A phenylalanine on one helix of the target sits where several side chains of an antibody's heavy chain meet. The target is a DUF3630 domain-containing protein from Gammaproteobacteria, and the binder is an antibody Fv.

Target: MAEKALFHQVHMKNGHKSWWDVVPAQSAKHAAACFQNNDIAVINVDCLGWCLVELAWDGNNVVFRANTDVCDCYFEPGVLGYDFLMNYFQVAVGEIMESVRESYDY

Starting design: VH: QVQLVQSGAEVKKTGSSVKVSCKASGYNFNMLLIHWVRQAPGQALEWMGHFFIGLEIKKYNDKFKGRVTLTVDRSMSTAYMELSSLRSEDTAMYYCKTLVNLSSYWGQGTMVTVSS VL: DIVMTQSPDSLAVSLGERATINCKSSQSHLDDFLSRLFLTWYQQKPGQPPKLLIYWASKRASGVPDRFSGSGSGTDFTLTISSLQAEDVAVYYCQNFQDSRLTFGQGTKVEIK

The predicted pose of the binder on its target:
Amino acid sequence: MAEKALFHQVHMKNGHKSWWDVVPAQSAKHAAACFQNNDIAVINVDCLGWCLVELAWDGNNVVFRANTDVCDCYFEPGVLGYDFLMNYFQVAVGEIMESVRESYDY
Amino acid sequence: QVQLVQSGAEVKKTGSSVKVSCKASGYNFNMLLIHWVRQAPGQALEWMGHFFIGLEIKKYNDKFKGRVTLTVDRSMSTAYMELSSLRSEDTAMYYCKTLVNLSSYWGQGTMVTVSS
Amino acid sequence: DIVMTQSPDSLAVSLGERATINCKSSQSHLDDFLSRLFLTWYQQKPGQPPKLLIYWASKRASGVPDRFSGSGSGTDFTLTISSLQAEDVAVYYCQNFQDSRLTFGQGTKVEIK
């Protein structure tokens, strides 16, 4: 099962160290909020657009794979963004299936 | 640690409204899907609706259509459920709940008592 | 709308014996994997919010004893308590999240015979 979700590349620094990570979120502001704290400064957020996310079974858990312009991303329980994708997938799949059933009632 | 803390018990008259708050902490509020569930004394659990905060998607149980309003205050990490046109059968314990890292978290419950 | 029906409504079981609770959905248009994804079991004791027992139809939540197990797919699901303990006296609910709607069964009260 696959759906599209909105992804962001968040650029951060902590003192002299800098790095980036990819997170699903509704906006750049919300993506930044996933990381911003007293020790981490968000330098920039690049919107990666709507990317295809696949739901998969790894033998023990439901996991997500996403192909973005900057990486192939893997989300397992405890990884930042996993709960967002789990909730999104359950909500998105549910809305699609309800729409199909209502069509058949005609 | 993830925690949902709800507002206190309410005693309301028939025809009025109640607004229950649910403050979330210990997780990114914008990533949550918050469900509202009620339980009348001695009765089964009943889903009222949900708010997927990350995408601002709301869904309501059709049974409550027109009487339930779900809102959030992102700055306070707080979700709200307002039930209007209260009747005696709305007397129940009201819960907010969410799922984080495959664990279910429930607020402590808010007892709403509706009398004429 | 999907209706979740549990059977029986109440169940009396001797200590150490097996308790079996069934949950049936009125319909499902999902494959077996997706049907399990949306199915959850809760335990509720008086004066407490529900406690998560089983998610994805068969996965035990953290801290849930091995005597609890879940099975099923499609429209038919089962919660089994292999050896009932005194602390297992509670009301048990199945929950379905199909079609973006959270639907609970009516509950099954489990008592010591």
């Amino acid at each position: 099962m696959a759906e599209k979700a909105l992804f962001h590349q968040v650029h951060m620094k902590n003192g002299h160290k800098s790095w980036w990570d990819v997170v699903p979120a509704q906006s750049a502001k919300h993506a930044a909020a996933c990381f911003q704290n007293n020790d981490i400064a968000v330098i920039n957020v690049d919107c990666l657009g709507w990317c295809l996310v696949e739901l998969a079974w790894d033998g023990n858990n439901v996991v997500f794979r996403a192909n973005t312009d900057v990486c192939d991303c893997y989300f397992e329980p405890g990884v930042l963004g996993y709960d967002f994708l789990m909730n999104y997938f359950q909500v998105a799949v549910g809305e699609i299936m309800e729409s199909v059933r209502e069509s058949y009632d005609y | 640690q993830v925690q949902l803390v709800q507002s206190g018990a309410e005693v309301k008259k028939t025809g009025s409204s109640v607004k229950v708050s649910c403050k979330a902490s210990g997780y990114n509020f914008n990533m949550l899907l918050i469900h509202w569930v009620r339980q009348a004394p001695g009765q089964a659990l009943e889903w009222m609706g949900h708010f997927f905060i990350g995408l601002e998607i709301k869904k309501y149980n059709d049974k409550f259509k027109g009487r339930v309003t779900l809102t959030v205050d992102r700055s306070m990490s707080t979700a709200y459920m307002e039930l209007s046109s209260l009747r005696s059968e709305d007397t129940a314990m009201y819960y907010c709940k969410t799922l984080v890292n495959l664990s279910s978290y429930w607020g402590q419950g808010t007892m709403v008592t509706v009398s004429s | 709308d999907i209706v979740m029906t549990q059977s029986p409504d109440s169940l009396a079981v001797s200590l150490g014996e097996r308790a079996t609770i069934n949950c049936k959905s009125s319909q499902s248009h999902l494959d077996d994997f997706l049907s399990r994804l949306f199915l959850t079991w809760y335990q509720q004791k008086p004066g407490q919010p529900p406690k998560l027992l089983i998610y994805w139809a068969s996965k035990r939540a953290s801290g849930v004893p091995d005597r609890f197990s879940g099975s099923g797919s499609g429209t038919d699901f089962t919660l089994t308590i292999s050896s009932l303990q005194a602390e297992d006296v509670a009301v048990y609910y199945c929950q379905n999240f199909q079609d973006s709607r959270l639907t609970f069964g009516q509950g099954t009260k489990v008592e010591i015979k």

That phenylalanine is F84. Target residues carry no prefix, while H: and L: mark the binder's heavy and light chains, each numbered sequentially. Every structure and outcome here is a computational prediction, untested by experiment.

Problem: H:F52 and H:L55 sit in CDR-H2. What does H:F52V/H:L55R do to the starting design?

Solution: It is predicted to diminish binding sharply. Both original residues pack against F84 and Y88, and H:F52 also reaches N87 and V91. The variant has no reliable pose. Shrinking one side chain and charging the other plausibly spoils this hydrophobic cluster, though their effects cannot be separated.

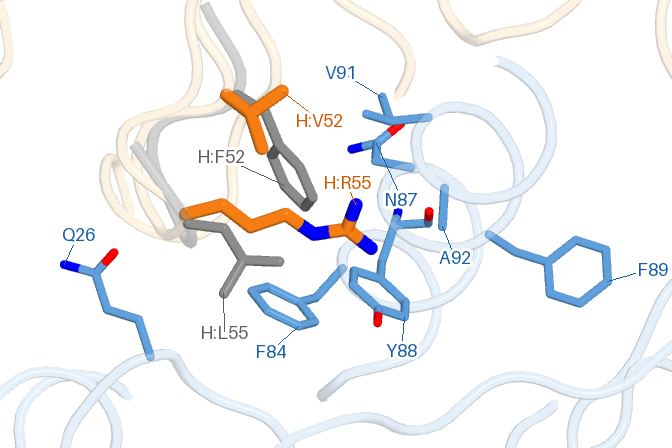
H:F52V/H:L55R overlaid on the earlier pose near F84, N87 and Y88, with old side chains gray, new ones orange and target residues blue. These views use one predicted model apiece and draw its polar contacts as dashes; the text follows the consensus of the predictions, so the two can differ.

Problem: How does H:M31Y, in CDR-H1, fare?

Solution: The modelled interaction gets stronger, and the edit is kept. Tyrosine preserves methionine's packing on C34 and F84 and its backbone hydrogen bond to N87. It adds packing on G81 and a hydrogen bond to the P24 backbone, so a ring with a polar tip seems to suit this spot. Elsewhere, L:L34 gains M1, while H:L55 stops packing on Q26.

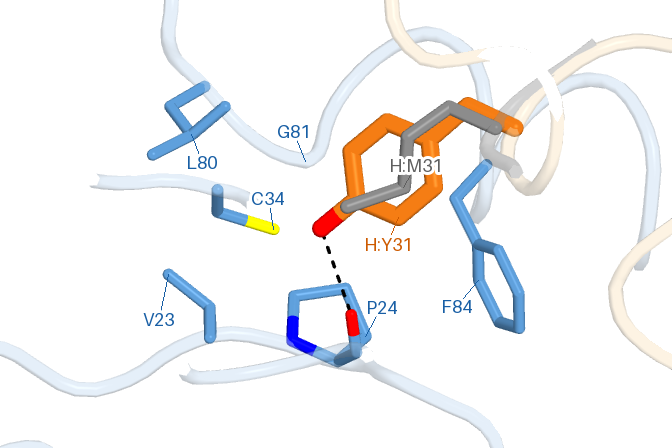
H:M31Y among P24, C34, G81 and F84.

Problem: What happens when H:L55F places a ring beside F84 and Y88?

Solution: Affinity is expected to fall steeply. Leucine packs on both aromatic residues, but with phenylalanine no dependable pose emerges. Hydrophobicity alone appears insufficient here.

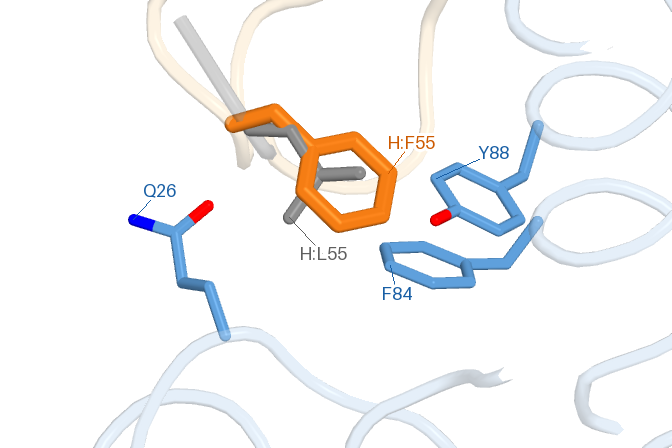
H:L55F overlaid on the earlier pose near Q26, F84 and Y88.

Problem: Take H:K59S/L:F38W, in CDR-H2 and CDR-L1. What follows?

Solution: The pair is predicted to be very damaging. H:K59 forms salt bridges with E95 and E98, which serine cannot make. L:F38 lies against Q90 and V93, where tryptophan may be too large. Without a trustworthy pose, either edit could be responsible.

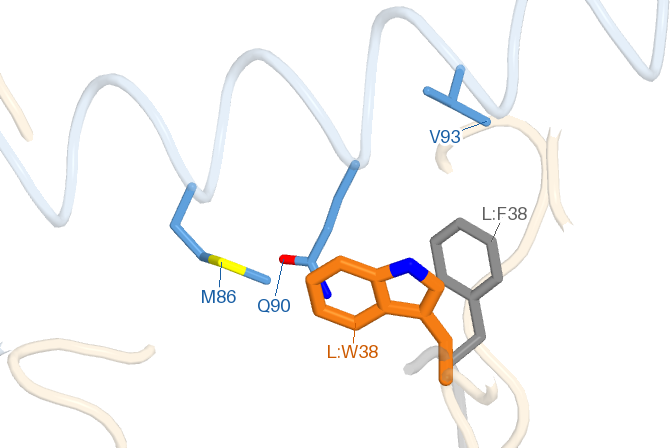
L:F38W overlaid on the earlier pose near M86, Q90 and V93.

Problem: In those same loops, what comes of H:G54D/L:L34F?

Solution: This step is predicted to boost binding, and both edits carry forward. Glycine offers only a backbone hydrogen bond to Q26. Aspartate packs on A25, Q26, H30 and F84, and hydrogen bonds to H30 and the Q26 backbone, while H:N30 loses its own bond to H30. L:F34 keeps leucine's contact with M1 and adds V93. Both seem to fill available space, and neither can claim the gain alone.

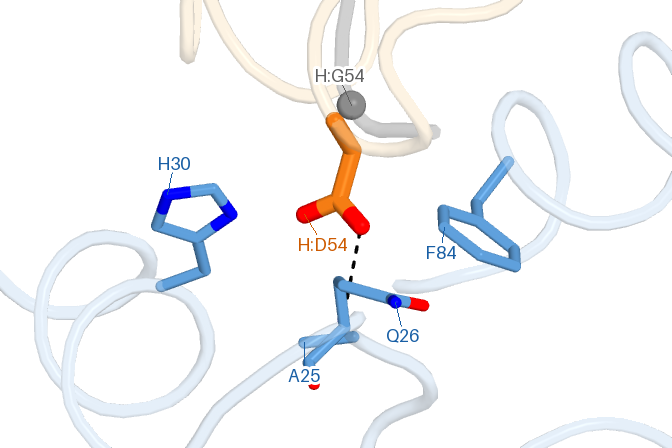
H:G54D beside A25, Q26, H30 and F84.

Problem: What about H:V100Y/L:W56S, in CDR-H3 and CDR-L2?

Solution: The modelled interaction becomes much weaker, with no settled pose. H:V100 only grazes D83, whereas L:W56 rests against W57, N61, V62 and M86. Serine cannot cover that broad surface, a likely cost, although the new tyrosine may also crowd the interface.

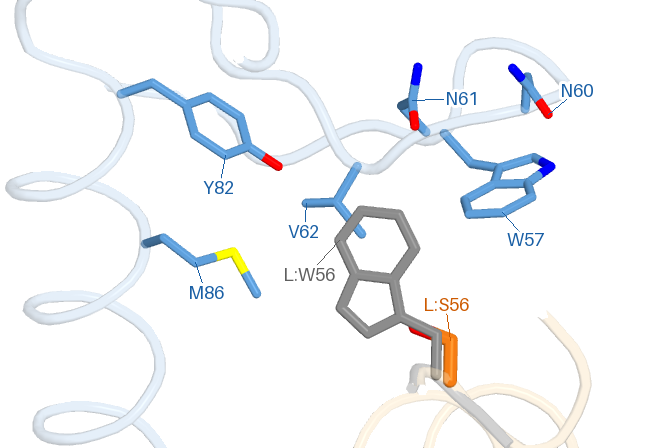
L:W56S overlaid on the earlier pose near W57, N61, V62 and M86.

Problem: How does CDR-H1 respond to H:N28H/H:Y31L?

Solution: These edits are expected to reduce affinity greatly. Histidine keeps asparagine's packing on C34, adding L80 and a hydrogen bond to the C34 backbone. Leucine retains C34 and F84 but gives up tyrosine's contacts with P24, G81 and N87. Together with the earlier H:M31Y result, this suggests that losing tyrosine is costly.

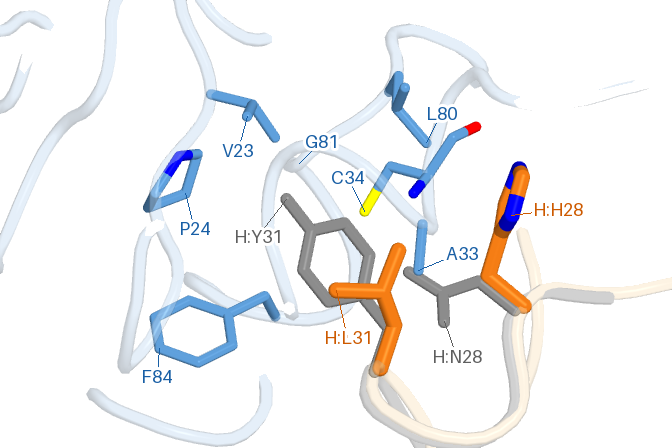
H:N28H/H:Y31L near P24, C34, L80, G81 and F84.

Problem: What is the effect of H:N28V/L:F97W, spanning CDR-H1 and CDR-L3?

Solution: The combination is predicted to be advantageous and becomes the best design so far. Valine packs on C34 as asparagine did. Tryptophan keeps phenylalanine's contact with Q90, reaches G94 and hydrogen bonds to the Q90 backbone, which a phenyl ring cannot do. Neighbouring L:S100 gains hydrogen bonds to G94, while L:F33 loses W57. A closer fit along the helix may explain the gain, but neither edit is tested alone.

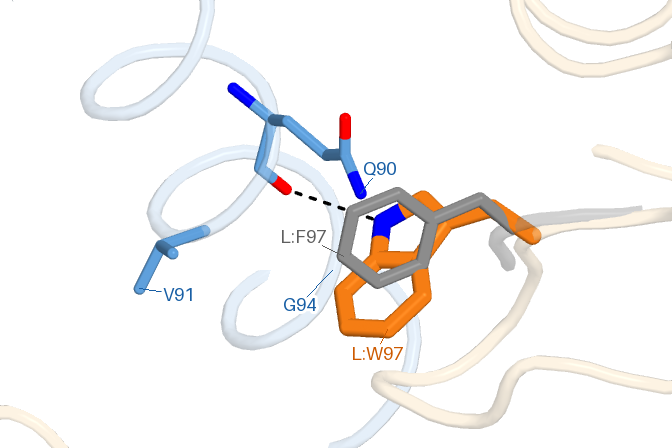
L:F97W beside Q90, V91 and G94.

Problem: What does a lysine bring in H:L55K?

Solution: It is predicted to diminish binding severely. Leucine now packs on Q26, F84 and Y88, and the lysine variant has no convincing pose. A charged tip probably sits poorly against these rings.

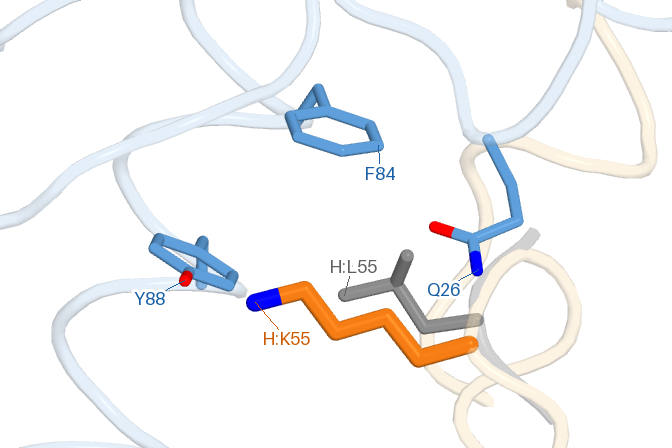
H:L55K overlaid on the earlier pose near Q26, F84 and Y88.

Problem: Suppose H:L32Q/H:L33R makes neighbouring CDR-H1 leucines polar. What then?

Solution: Expected affinity drops heavily, and no reliable pose remains. H:L33 packs on N87, which H:L32 only brushes. Arginine may not fit there, or the edits may unsettle the loop itself.

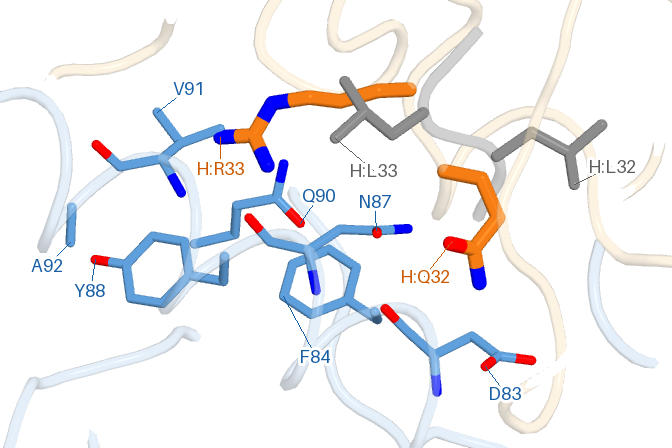
H:L32Q/H:L33R overlaid on the earlier pose near F84, N87 and V91.

Problem: Where does H:L55T/L:H29Y, in CDR-H2 and CDR-L1, lead?

Solution: The modelled interaction weakens greatly. The pose shifts, and threonine merely skims Y88, losing leucine's packing on Q26 and F84. Tyrosine finds no lasting contact where histidine met M97, and L:L30 and L:D99 lose M97 too. Either edit could drive the movement.

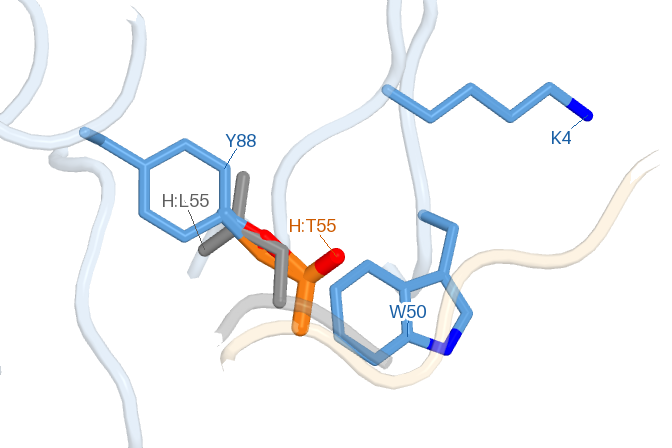
H:L55T near W50 and Y88, with the old binder overlaid on the new pose.

Problem: What if H:L33W changes just one of those CDR-H1 leucines?

Solution: It is predicted to be highly damaging. Leucine's packing on N87 gives way to an uncertain pose. Since the arginine variant fares similarly, room for a bigger side chain may be limited.

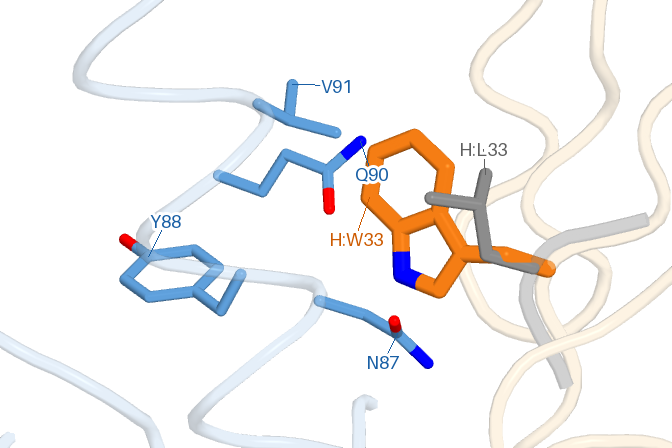
H:L33W overlaid on the earlier pose near N87, Y88, Q90 and V91.

Problem: How does H:L55F/L:D99G play out across CDR-H2 and CDR-L3?

Solution: It is expected to reduce affinity. Phenylalanine keeps leucine's partners and adds W50. Glycine, however, gives up aspartate's salt bridge with R101 and its packing on M97, and hardly reaches E98. Those losses may outweigh the added contact. The contacts do not explain why a pose survives here but not with H:L55F alone in an earlier design.

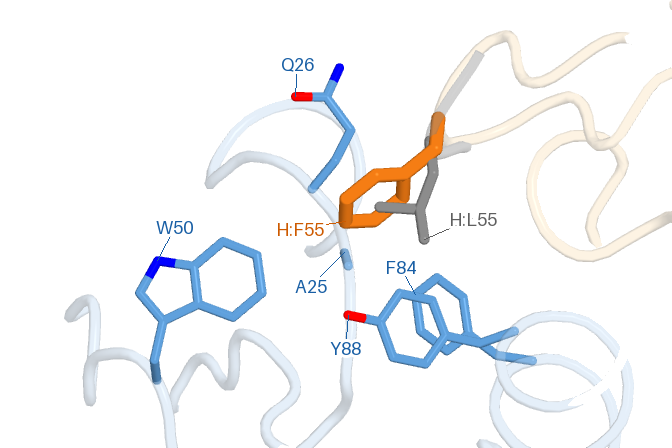
H:L55F among Q26, W50, F84 and Y88.

Problem: H:L32 makes only glancing contact with N87. What does H:L32Y do?

Solution: Predicted binding falls a long way. Tyrosine makes no steady contact, the pose moves, and H:Y27 loses D83 while H:Y31 loses its packing on P24. The leucine may help shape CDR-H1 for its neighbours.

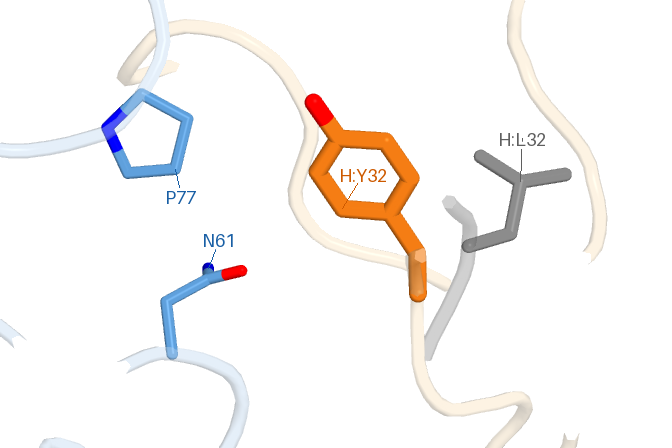
H:L32Y with N61 and P77, the old binder overlaid on the new pose.

Problem: What results from H:L55F/H:V100P, in CDR-H2 and CDR-H3?

Solution: The modelled interaction gets far weaker, with no credible pose. H:L55 packs on Q26, F84 and Y88, while H:V100 scarcely meets D83. Proline may distort its loop, but H:L55F alone has already given a similar result.

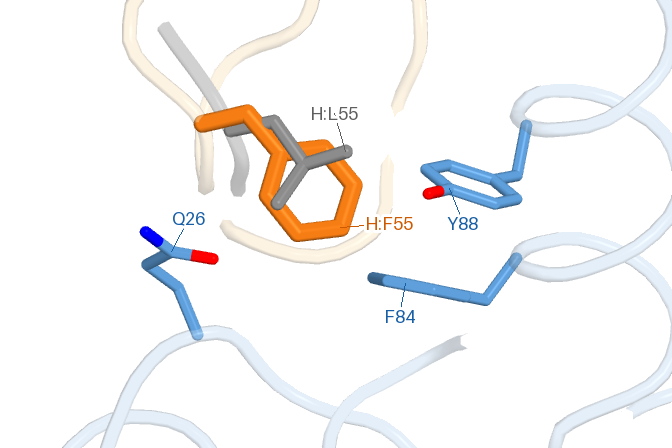
H:L55F overlaid on the earlier pose near Q26, F84 and Y88.

The best design overall carries H:N28V/H:M31Y/H:G54D/L:L34F/L:F97W. It has a confidently modelled interface and is predicted to bind far better than the start.

Final design: VH: QVQLVQSGAEVKKTGSSVKVSCKASGYVFNYLLIHWVRQAPGQALEWMGHFFIDLEIKKYNDKFKGRVTLTVDRSMSTAYMELSSLRSEDTAMYYCKTLVNLSSYWGQGTMVTVSS VL: DIVMTQSPDSLAVSLGERATINCKSSQSHLDDFFSRLFLTWYQQKPGQPPKLLIYWASKRASGVPDRFSGSGSGTDFTLTISSLQAEDVAVYYCQNWQDSRLTFGQGTKVEIK

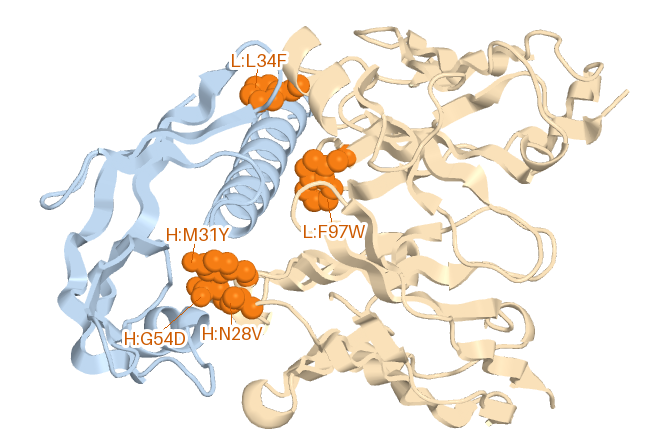
The final complex, with the target pale blue, the binder pale orange and side chains that differ from the start as orange spheres.

What, then, does this target want? Around F84 and Y88, the predictions favor tyrosine at H:31, reaching the P24 backbone, with phenylalanine at H:52 and leucine at H:55. Aspartate at H:54 supplies hydrogen bonds to Q26 and H30. On the light chain they favor aromatic side chains: L:F34 and L:F38 at V93, L:W97 at Q90 and G94, and L:W56 at W57 and V62. They also favor keeping opposite charges paired, H:K59 with E98 and L:D99 with R101. These light-chain and charge preferences, like those at H:52 and H:54, rest on paired edits and are less certain.

The predictions argue against lysine or phenylalanine at H:55, where no replacement tried comes out ahead, and against bulky rings at H:32 and H:33. Even a residue that hardly meets the target may be worth keeping.